Mutations in an antibody Fv designed against an NAD(P)H-binding protein

The target was an NAD(P)H-binding protein from Enterococcus cecorum.

Target sequence: MKYRNILILGAAGQIARKLTTKLLLDSDLDIILYCRNVGQRLGLHHSRVTLVDGLFSEAAKLSELVSIVDLVYINTMENPKDIRVIAEVLEKYPKVKLIGASMAGLHDEVLVN

Starting Fv, with its heavy (HC) and light (LC) chains each numbered sequentially: VH: EVQLVESGGGLVQPGGSLRLSCAASGFTDDSDNIHWVRQAPGKGLEWVGLILAEVGLKIYDPKFQDRATISADNSKNTAYLQMNSLRAEDTAVYYCARLMRYSSSYWGQGTLVTVSS VL: DIQMTQSPSSLSASVGDRVTITCRASRDINNLLNWYQQKPGKAPKVLIYYSDKLDEGVPSRFSGSGSGTDYTLTISSLQPEDFATYYCLQTYGIRLTFGQGTKVEIK

Predicted complex (target, then binder):
């Protein structure tokens, strides 16, 4: 397994929920789930899952989380400002892999490699 | 300039508690992580845990999970380590540190905790 | 849980000697390994991060190498100020693990 841990942004979205389930079944990754009101929207309890409440505009929180992960998955985001915030954070961490909007892309990067 | 300063060490009785402080200054990045590391006399470095101060995320080595609490006060740029149910083997110098994957690291000078009756 | 096995536990060497210290991880850590030097009564000091990146101000006689599970710190010509204990640290996991240390002593 090439990766140890993943940050999932927009974790309460339908695609992100399916991805989380598949990663827990098919990998040994540690998973950080980030979204607004995450505790109320996700009832998930698992030893490899950490829930973090926050907004996509909170660059300081995102920087801290990105600093401890190998991989970032961006669920579908419609707000261009949010995309810019995470892009600017990731410029500081060029070794962290970014995967967006594609369960197939994440499957190939994480579950096949 | 980056500085980390620990305080709160001293003599504690077995079964007691400690609360250590780590004051941070001079960091220009808003992505600070604060780690706690300890070293018993004549022994190696032992990672205790970390806090991501903005997020509030706390991660511990499993051996400390049940009796350690790491916290932060962002208004004071200070992290804390609380440990309960202390034993003689908890006697150590306790450091706070910023330990990074892709850049330099920073360490405080440490604070000694002695657990003895 | 990632275990780090550092060797040797101690060594005796003379000024001018080439010194090699190794760390082996229980799994691939993707070069996410730092090396620290610690002198008695002092806090550790980073020498090398990300396997082979020399920290600012660290003498060029220190070098790091390795990949995957096997990593090496080399001191090309040992100096009097290099007698210290050296630790590796893996930063790949969300829980970090130090090697047990290597004490470098004067002979």
């Amino acid at each position: 397994m090439k990766y140890r841990n993943i940050l999932i942004l927009g974790a309460a979205g339908q695609i992100a929920r399916k991805l989380t389930t598949k990663l827990l079944l098919d990998s040994d990754l540690d998973i950080i789930l980030y979204c607004r009101n995450v505790g109320q929207r996700l009832g998930l309890h698992h030893s490899r899952v950490t829930l973090v409440d926050g907004l996509f505009s909170e660059a300081a929180k995102l920087s801290e989380l990105v600093s401890i992960v190998d991989l970032v998955y961006i669920n579908t985001m419609e707000n261009p400002k949010d995309i810019r915030v995470i892009a600017e954070v990731l410029e500081k961490y060029p070794k962290v892999k970014l995967i967006g909007a594609s369960m197939a892309g994440l499957h190939d990067e994480v579950l096949v490699n | 300039e980056v500085q980390l300063v620990e305080s709160g060490g001293g003599l504690v009785q077995p079964g007691g508690s400690l609360r250590l402080s780590c004051a941070a200054s001079g960091f220009t990045d808003d992505s600070d992580n604060i780690h706690w590391v300890r070293q018993a006399p004549g022994k190696g470095l032992e990672w205790v845990g970390l806090i991501l101060a903005e997020v509030g995320l706390k991660i511990y080595d499993p051996k400390f999970q049940d009796r350690a609490t790491i916290s932060a006060d962002n208004s004071k740029n200070t992290a804390y380590l609380q440990m309960n149910s202390l034993r003689a083997e908890d006697t150590a110098v306790y450091y706070c540190a910023r330990l990074m994957r892709y850049s330099s690291s920073y360490w405080g000078q440490g604070t000694l905790v002695t657990v003895s009756s | 849980d990632i275990q780090m096995t550092q060797s040797p536990s101690s060594l005796s060497a003379s000024v001018g000697d080439r010194v090699t210290i190794t760390c082996r991880a229980s799994r691939d850590i993707n070069n996410l390994l730092n090396w620290y030097q610690q002198k008695p009564g002092k806090a550790p000091k980073v020498l090398i991060y990300y396997s082979d990146k020399l920290d600012e101000g660290v003498p060029s006689r220190f070098s790091g190498s390795g990949s995957g599970t096997d990593y090496t710190l080399t001191i090309s010509s040992l100096q009097p100020e290099d007698f210290a204990t050296y630790y590796c640290l893996q930063t790949y996991g969300i829980r970090l693990t130090f090697g047990q240390g290597t004490k470098v002593e004067i002979k």

All structures and effects described here were predicted by computation, and none was measured in the laboratory.

(1) The mutations HC E54N and V55S, in CDR-H2, together gave a far better predicted binder than the starting Fv. Both positions already hydrogen-bonded to target Glu64 through their backbone, and both new side chains added hydrogen bonds to it. HC Ser55 lost the valine's contact with target Val52, while HC Leu57 gained contacts with target Ile32, Val52 and Leu65. Neutral donors probably suited the Glu64 carboxylate better than an acid and a hydrophobic group, although the two contributions could not be separated. This mutant became the baseline.

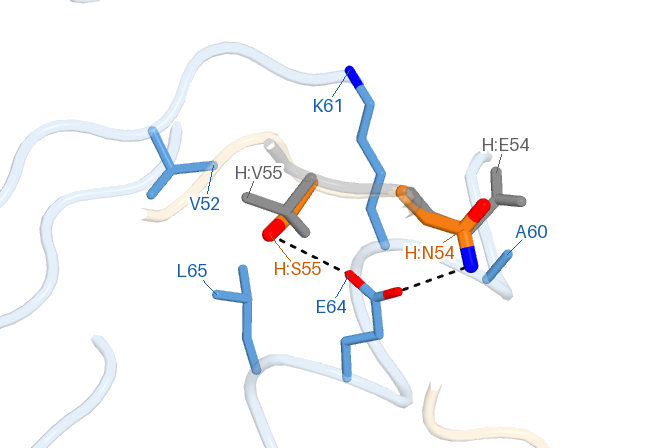
HC E54N and V55S, with old side chains in gray, new ones in orange, and target Val52, Ala60, Lys61, Glu64 and Leu65 in blue. Each close-up shows one of several predicted models, with close polar atoms joined by dashes; the description keeps to bonds found in a majority of the models.

(2) LC I94K, in CDR-L3, left predicted binding about the same as the baseline and was not retained. The isoleucine had rested against target Asp30 and Ile32. The lysine gave up Ile32 but formed a salt bridge with target Asp30 and a hydrogen bond to the backbone of target Ser47. These polar gains may have only offset the lost hydrophobic contact.

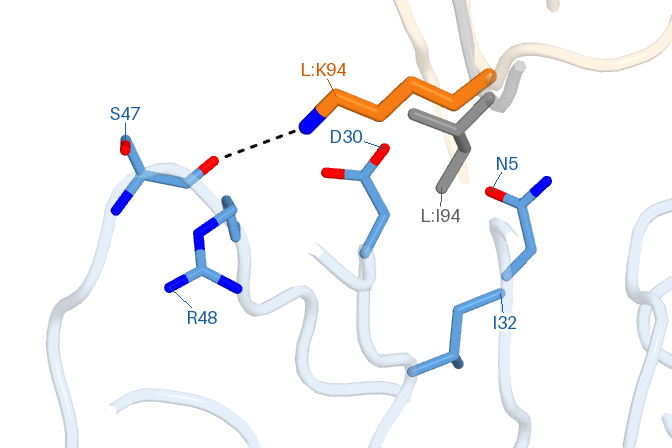
LC I94K beside target Asp30, Ile32 and Ser47.

(3) HC R101I, in CDR-H3, was predicted to diminish binding greatly. The arginine had lain along target Ile68 and Val69, hydrogen-bonded to the Val69 backbone and formed a salt bridge with target Asp70. Isoleucine kept only the Ile68 contact, suggesting that hydrophobic packing could not substitute for the charged, hydrogen-bonding guanidinium group.

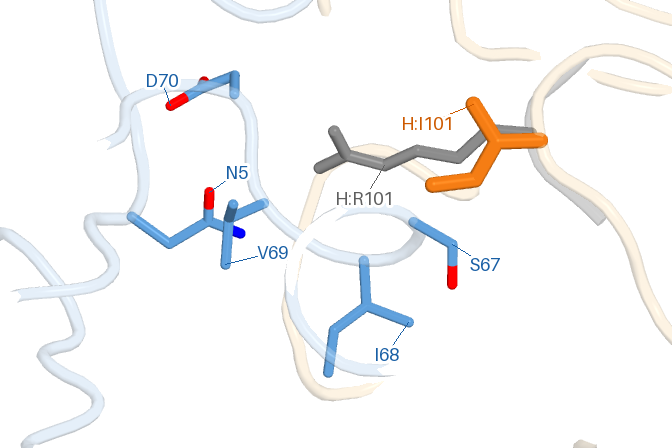
HC R101I with target Ile68, Val69 and Asp70.

(4) The HC R101F mutant was far less likely to bind than the baseline, by the model. The Fv could not be placed reliably on the target, so no new contacts could be assigned. A phenyl ring offers neither the charge nor the donors with which arginine had engaged target Asp70 and Val69, a plausible cause of the loss.

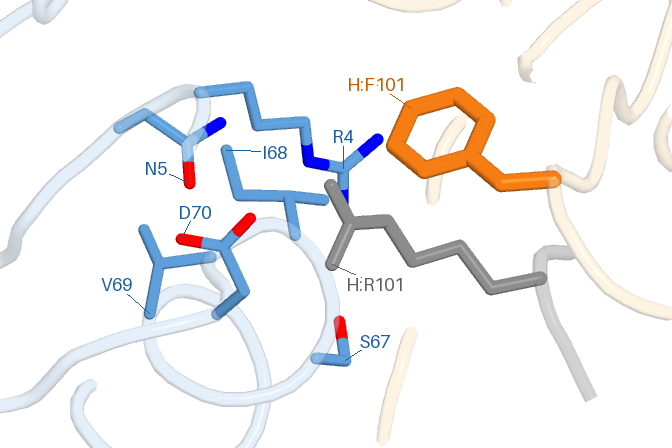
HC R101F near target Ser67, Ile68, Val69 and Asp70.

(5) Combining HC N54L with HC S55T was computed to be unfavorable. HC Leu54 kept the backbone hydrogen bond to target Glu64 but lost the side-chain bond and the contact with target Lys61. HC Thr55 preserved the serine's bonds and also reached target Val52, while HC Leu57 lost contact with target Leu65. Removal of the asparagine amide seemed the likelier cause, but neither mutation was tested alone.

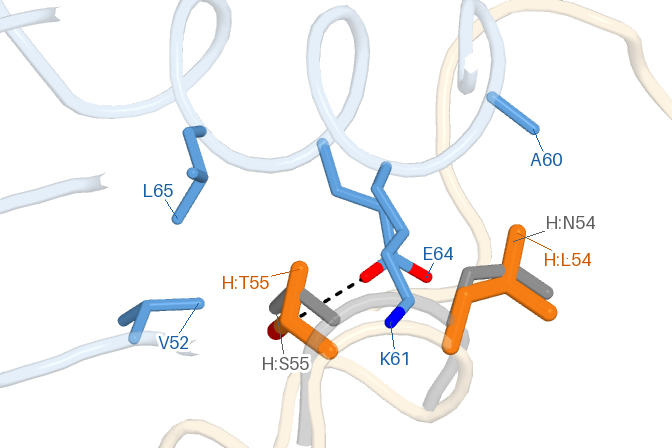
HC N54L and S55T with target Val52, Lys61, Glu64 and Leu65.

(6) LC L32V in CDR-L1 and LC G93R in CDR-L3 produced a much poorer predicted binder. LC Leu32 had only grazed target Asp70, and valine made no consistent contact. LC Arg93, replacing a glycine at the edge of target Arg4 and Asn5, formed a salt bridge with target Asp30 but also pressed against Arg4. Repulsion between the arginines may have outweighed the new ion pair, although the valine could also have contributed.

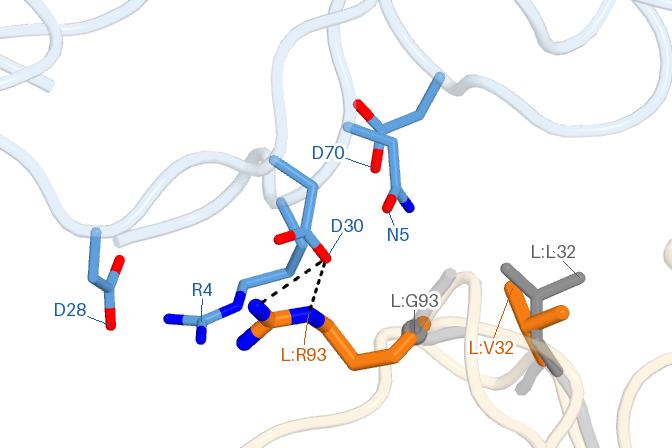
LC L32V and G93R with target Arg4, Asn5, Asp30 and Asp70.

(7) LC Y92V, in CDR-L3, was computed to be roughly neutral, and the baseline stood. Valine lost the tyrosine's hydrogen bonds to the backbone of target Lys2 and Arg4. It still packed against Arg4 and bonded through its own backbone to target Asn5, so the phenolic hydroxyl appeared dispensable.

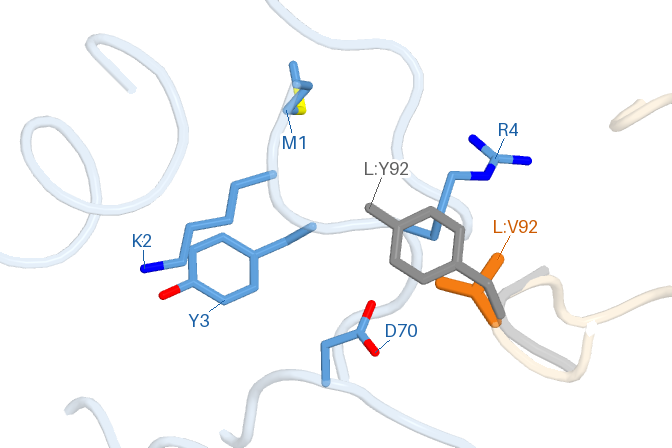
LC Y92V beside target Met1, Lys2, Tyr3 and Arg4.

(8) With LC G93S, the Fv was about as likely to bind as the baseline, by the model. Like glycine, serine only brushed target Arg4 and Asn5, and it added a marginal contact with target Asp30. Neighboring LC Tyr92 lost its bonds to the backbone of target Lys2 and Arg4, again at little apparent cost. The glycine was kept.

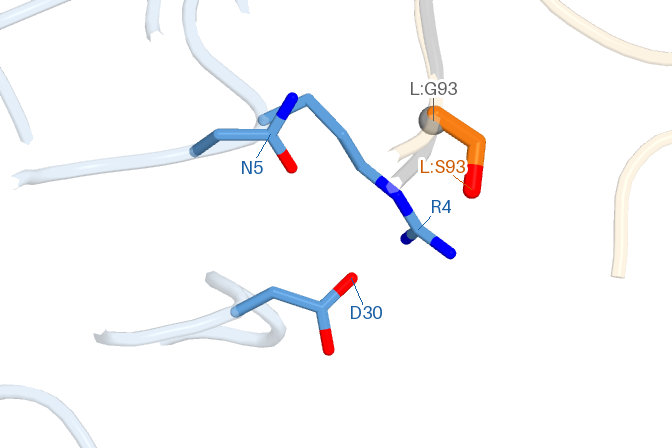
LC G93S near target Arg4, Asn5 and Asp30.

(9) HC D32R, in CDR-H1, was predicted to boost binding and was added to the baseline. The aspartate had hydrogen-bonded to target Glu64 through its backbone while holding a negative charge close to that carboxylate. Arginine preserved the bond and removed the like-charge pairing, and HC Asp30 regained contact with target Ala60. The arginine formed no salt bridge, so the benefit may have come from a more favorable charge environment around Glu64 or a better-seated loop.

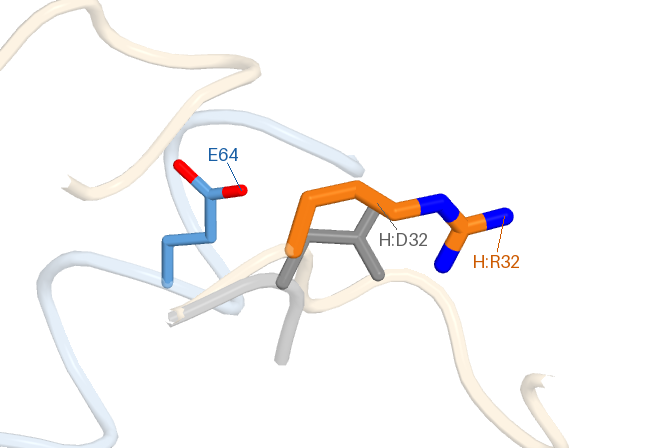
HC D32R beside target Glu64.

(10) HC S55Y together with LC L32N made the Fv far less likely to bind, by the model. No dependable arrangement of the complex emerged. HC Ser55 had fitted against target Lys61 and Leu65 while bonding to Glu64, and tyrosine was perhaps too large for that space. LC Leu32 had been peripheral, but its replacement could not be excluded as a cause.

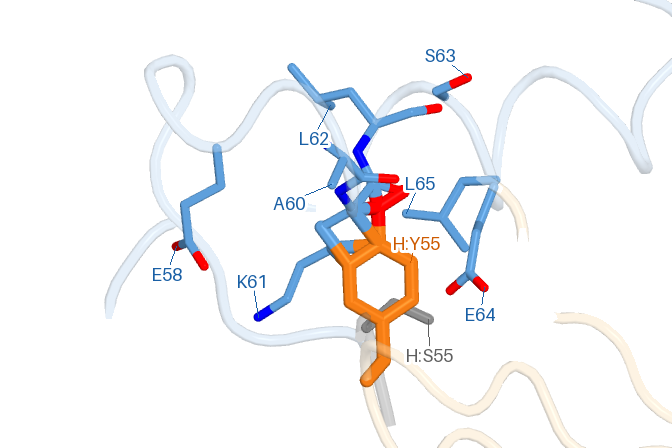
HC S55Y among target Ala60, Lys61, Glu64 and Leu65.

(11) The pair HC S55L and LC G93Y was computed to be strongly unfavorable. HC Leu55 still touched target Lys61 and Leu65 but lacked the serine's side-chain bond to Glu64. Nearby, HC Leu52 lost contact with target Ile68, and HC Leu57 with target Ile32 and Val52. LC Tyr93 packed against target Arg4, which glycine had scarcely reached. Disruption of CDR-H2 was a reasonable explanation, though added bulk at either site could have mattered.

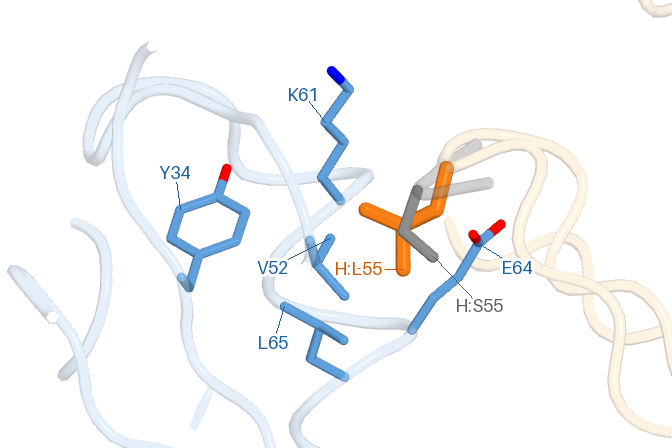
HC S55L with target Val52, Lys61, Glu64 and Leu65.

(12) LC I94K, now made in the baseline carrying HC Arg32, yielded a better predicted binder and was carried forward. As in mutant 2, lysine exchanged contact with target Ile32 for a salt bridge to target Asp30 and a bond to the Ser47 backbone. In CDR-H1, HC Asp30 and Ser31 engaged target Ser63, and HC Asn33 hydrogen-bonded to target Ser67. The lysine's own contacts did not explain the different outcome, which may have reflected the closer fit of CDR-H1 in this background.

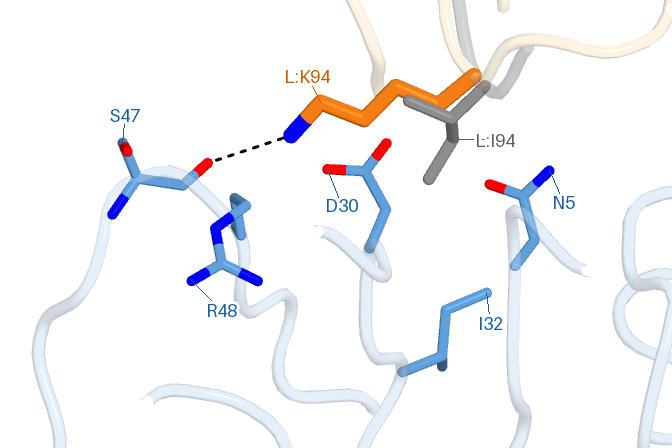
LC I94K with target Asn5, Asp30, Ile32 and Ser47.

(13) HC R101S combined with LC Y92N was predicted to diminish binding sharply. Serine made no lasting contact, forfeiting the arginine's packing and hydrogen bonds at target Ile68 and Val69 and its salt bridge to Asp70. LC Asn92 kept the contacts with target Arg4 and Asn5 and hydrogen-bonded to Asp70, while LC Lys94 lost its salt bridge to target Asp30. Mutants 3 and 4 pointed to the missing arginine, although this pair did not isolate it.

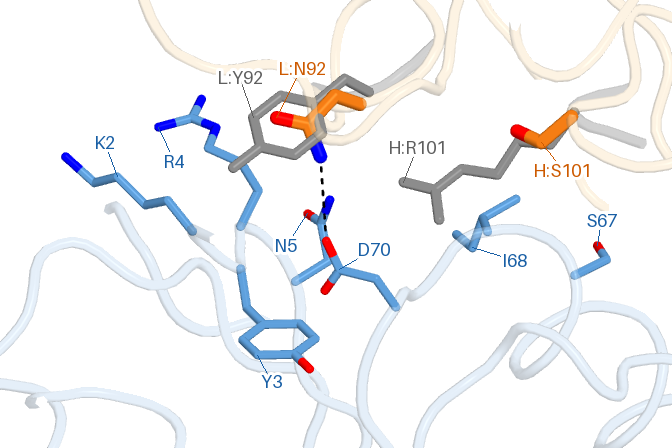
HC R101S and LC Y92N with target Arg4, Asn5, Ile68 and Asp70.

(14) The HC R32S mutant was a poorer predicted binder than the baseline. Serine lost the backbone hydrogen bond to target Glu64 and hardly touched it. HC Ser31 also lost contact with target Ser63 and Glu64, and HC Asn33 lost its bond to target Ser67. Because serine is uncharged, the result suggested that arginine did more than replace an acid, perhaps by supplying positive charge or positioning the loop.

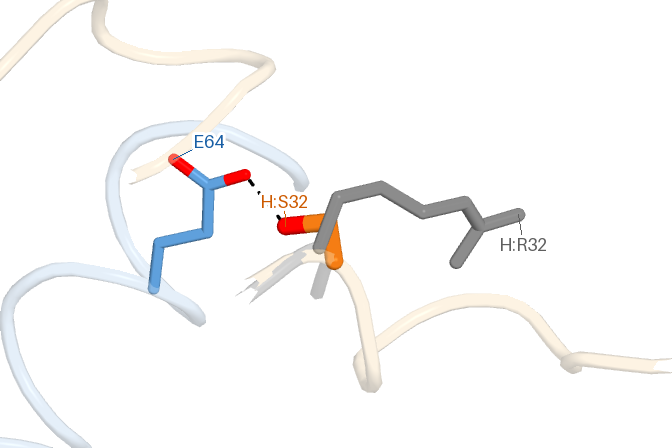
HC R32S beside target Glu64.

(15) LC K94N was computed to be highly unfavorable. Asparagine hydrogen-bonded to target Asn5 and Asp30, but the salt bridge to Asp30 and the bond to the Ser47 backbone disappeared. So did the CDR-H1 contacts with target Ser63 and Ser67 that had accompanied the lysine. A short, neutral amide apparently could not replace its reach and charge.

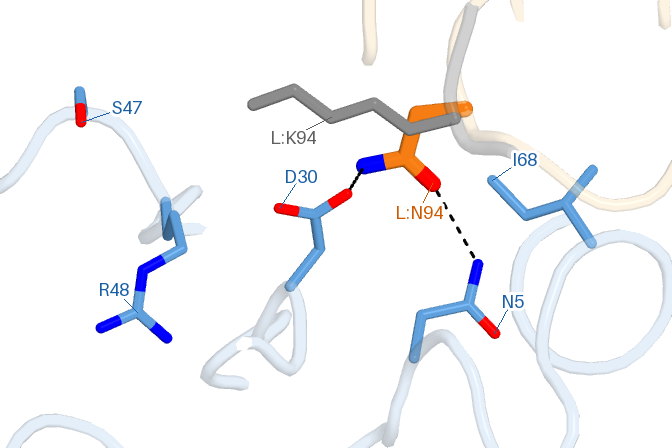
LC K94N near target Asn5, Asp30 and Ser47.

(16) HC S31V, in CDR-H1, had little effect on predicted binding and was not adopted. Valine maintained the serine's packing against target Ser63 and Glu64 and extended it to Ser67. Hydrogen bonds were lost from HC Asp30, Asn33 and Arg101 to target Ser63, Ser67 and the Ile68 backbone, respectively, which may have canceled that gain.

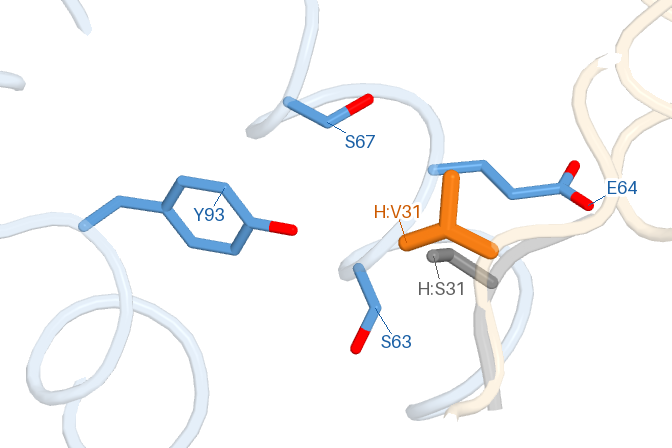
HC S31V with target Ser63, Glu64 and Ser67.

(17) HC S31N was computed to be about neutral, leaving the baseline unchanged. Asparagine stayed against target Glu64, gave up the packing with Ser63 and hydrogen-bonded to Ser67. HC Asn33 lost its own bond to target Ser67, so the mutation seemed mainly to transfer an interaction between neighbors.

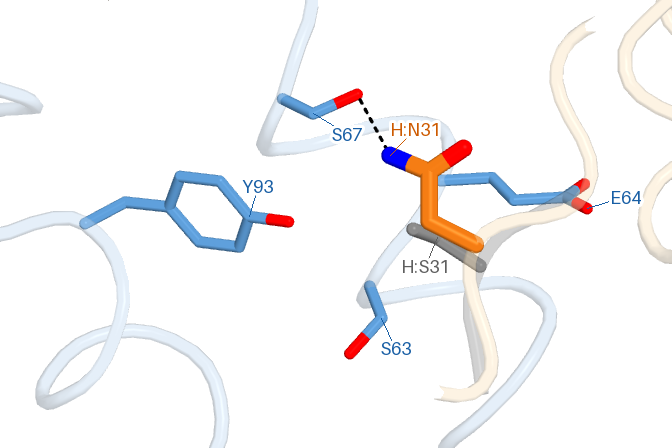
HC S31N beside target Ser63, Glu64 and Ser67.

The best design overall was mutant 12, which carried HC D32R, E54N and V55S and LC I94K. It was a far better predicted binder than the starting Fv, and its interface was modelled with confidence.

Final Fv sequence: VH: EVQLVESGGGLVQPGGSLRLSCAASGFTDDSRNIHWVRQAPGKGLEWVGLILANSGLKIYDPKFQDRATISADNSKNTAYLQMNSLRAEDTAVYYCARLMRYSSSYWGQGTLVTVSS VL: DIQMTQSPSSLSASVGDRVTITCRASRDINNLLNWYQQKPGKAPKVLIYYSDKLDEGVPSRFSGSGSGTDYTLTISSLQPEDFATYYCLQTYGKRLTFGQGTKVEIK

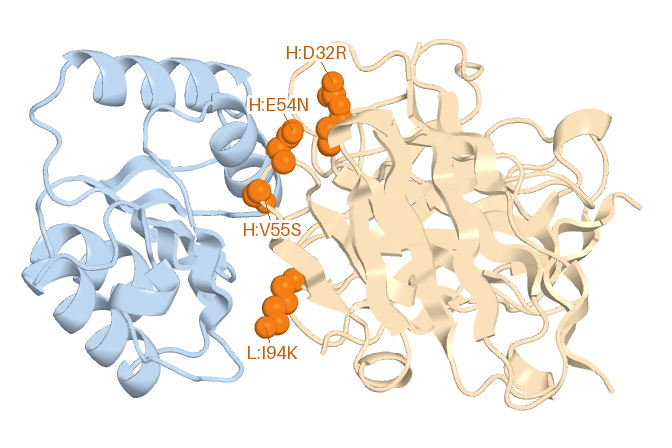
The whole final complex, with the target in pale blue, the Fv in pale orange and the side chains that differ from the start as orange spheres.

Taken together, the predictions favored a binder that complemented the target's acidic residues Glu64, Asp70 and Asp30. At the helical Glu64, they favored compact, neutral hydrogen-bond donors, HC Asn54 and Ser55, with arginine preferred over aspartate or serine at HC position 32. Target Asp70 and the adjacent backbone were best served by HC Arg101. At target Asp30, LC Lys94 was preferred to asparagine, and to isoleucine once HC Arg32 was present. HC Leu52 and Leu57 supplied hydrophobic contacts around target Ile68 and Val52, although neither was varied.

HC position 31 tolerated valine or asparagine, LC position 92 valine, and LC position 93 serine, all without predicted gain. The predictions disfavored removing the positive side chains at HC positions 32 and 101 or LC position 94. On the less direct evidence of paired mutations, they also argued against leucine at HC position 54, bulky residues at HC position 55, and large or positively charged residues at LC position 93, next to target Arg4.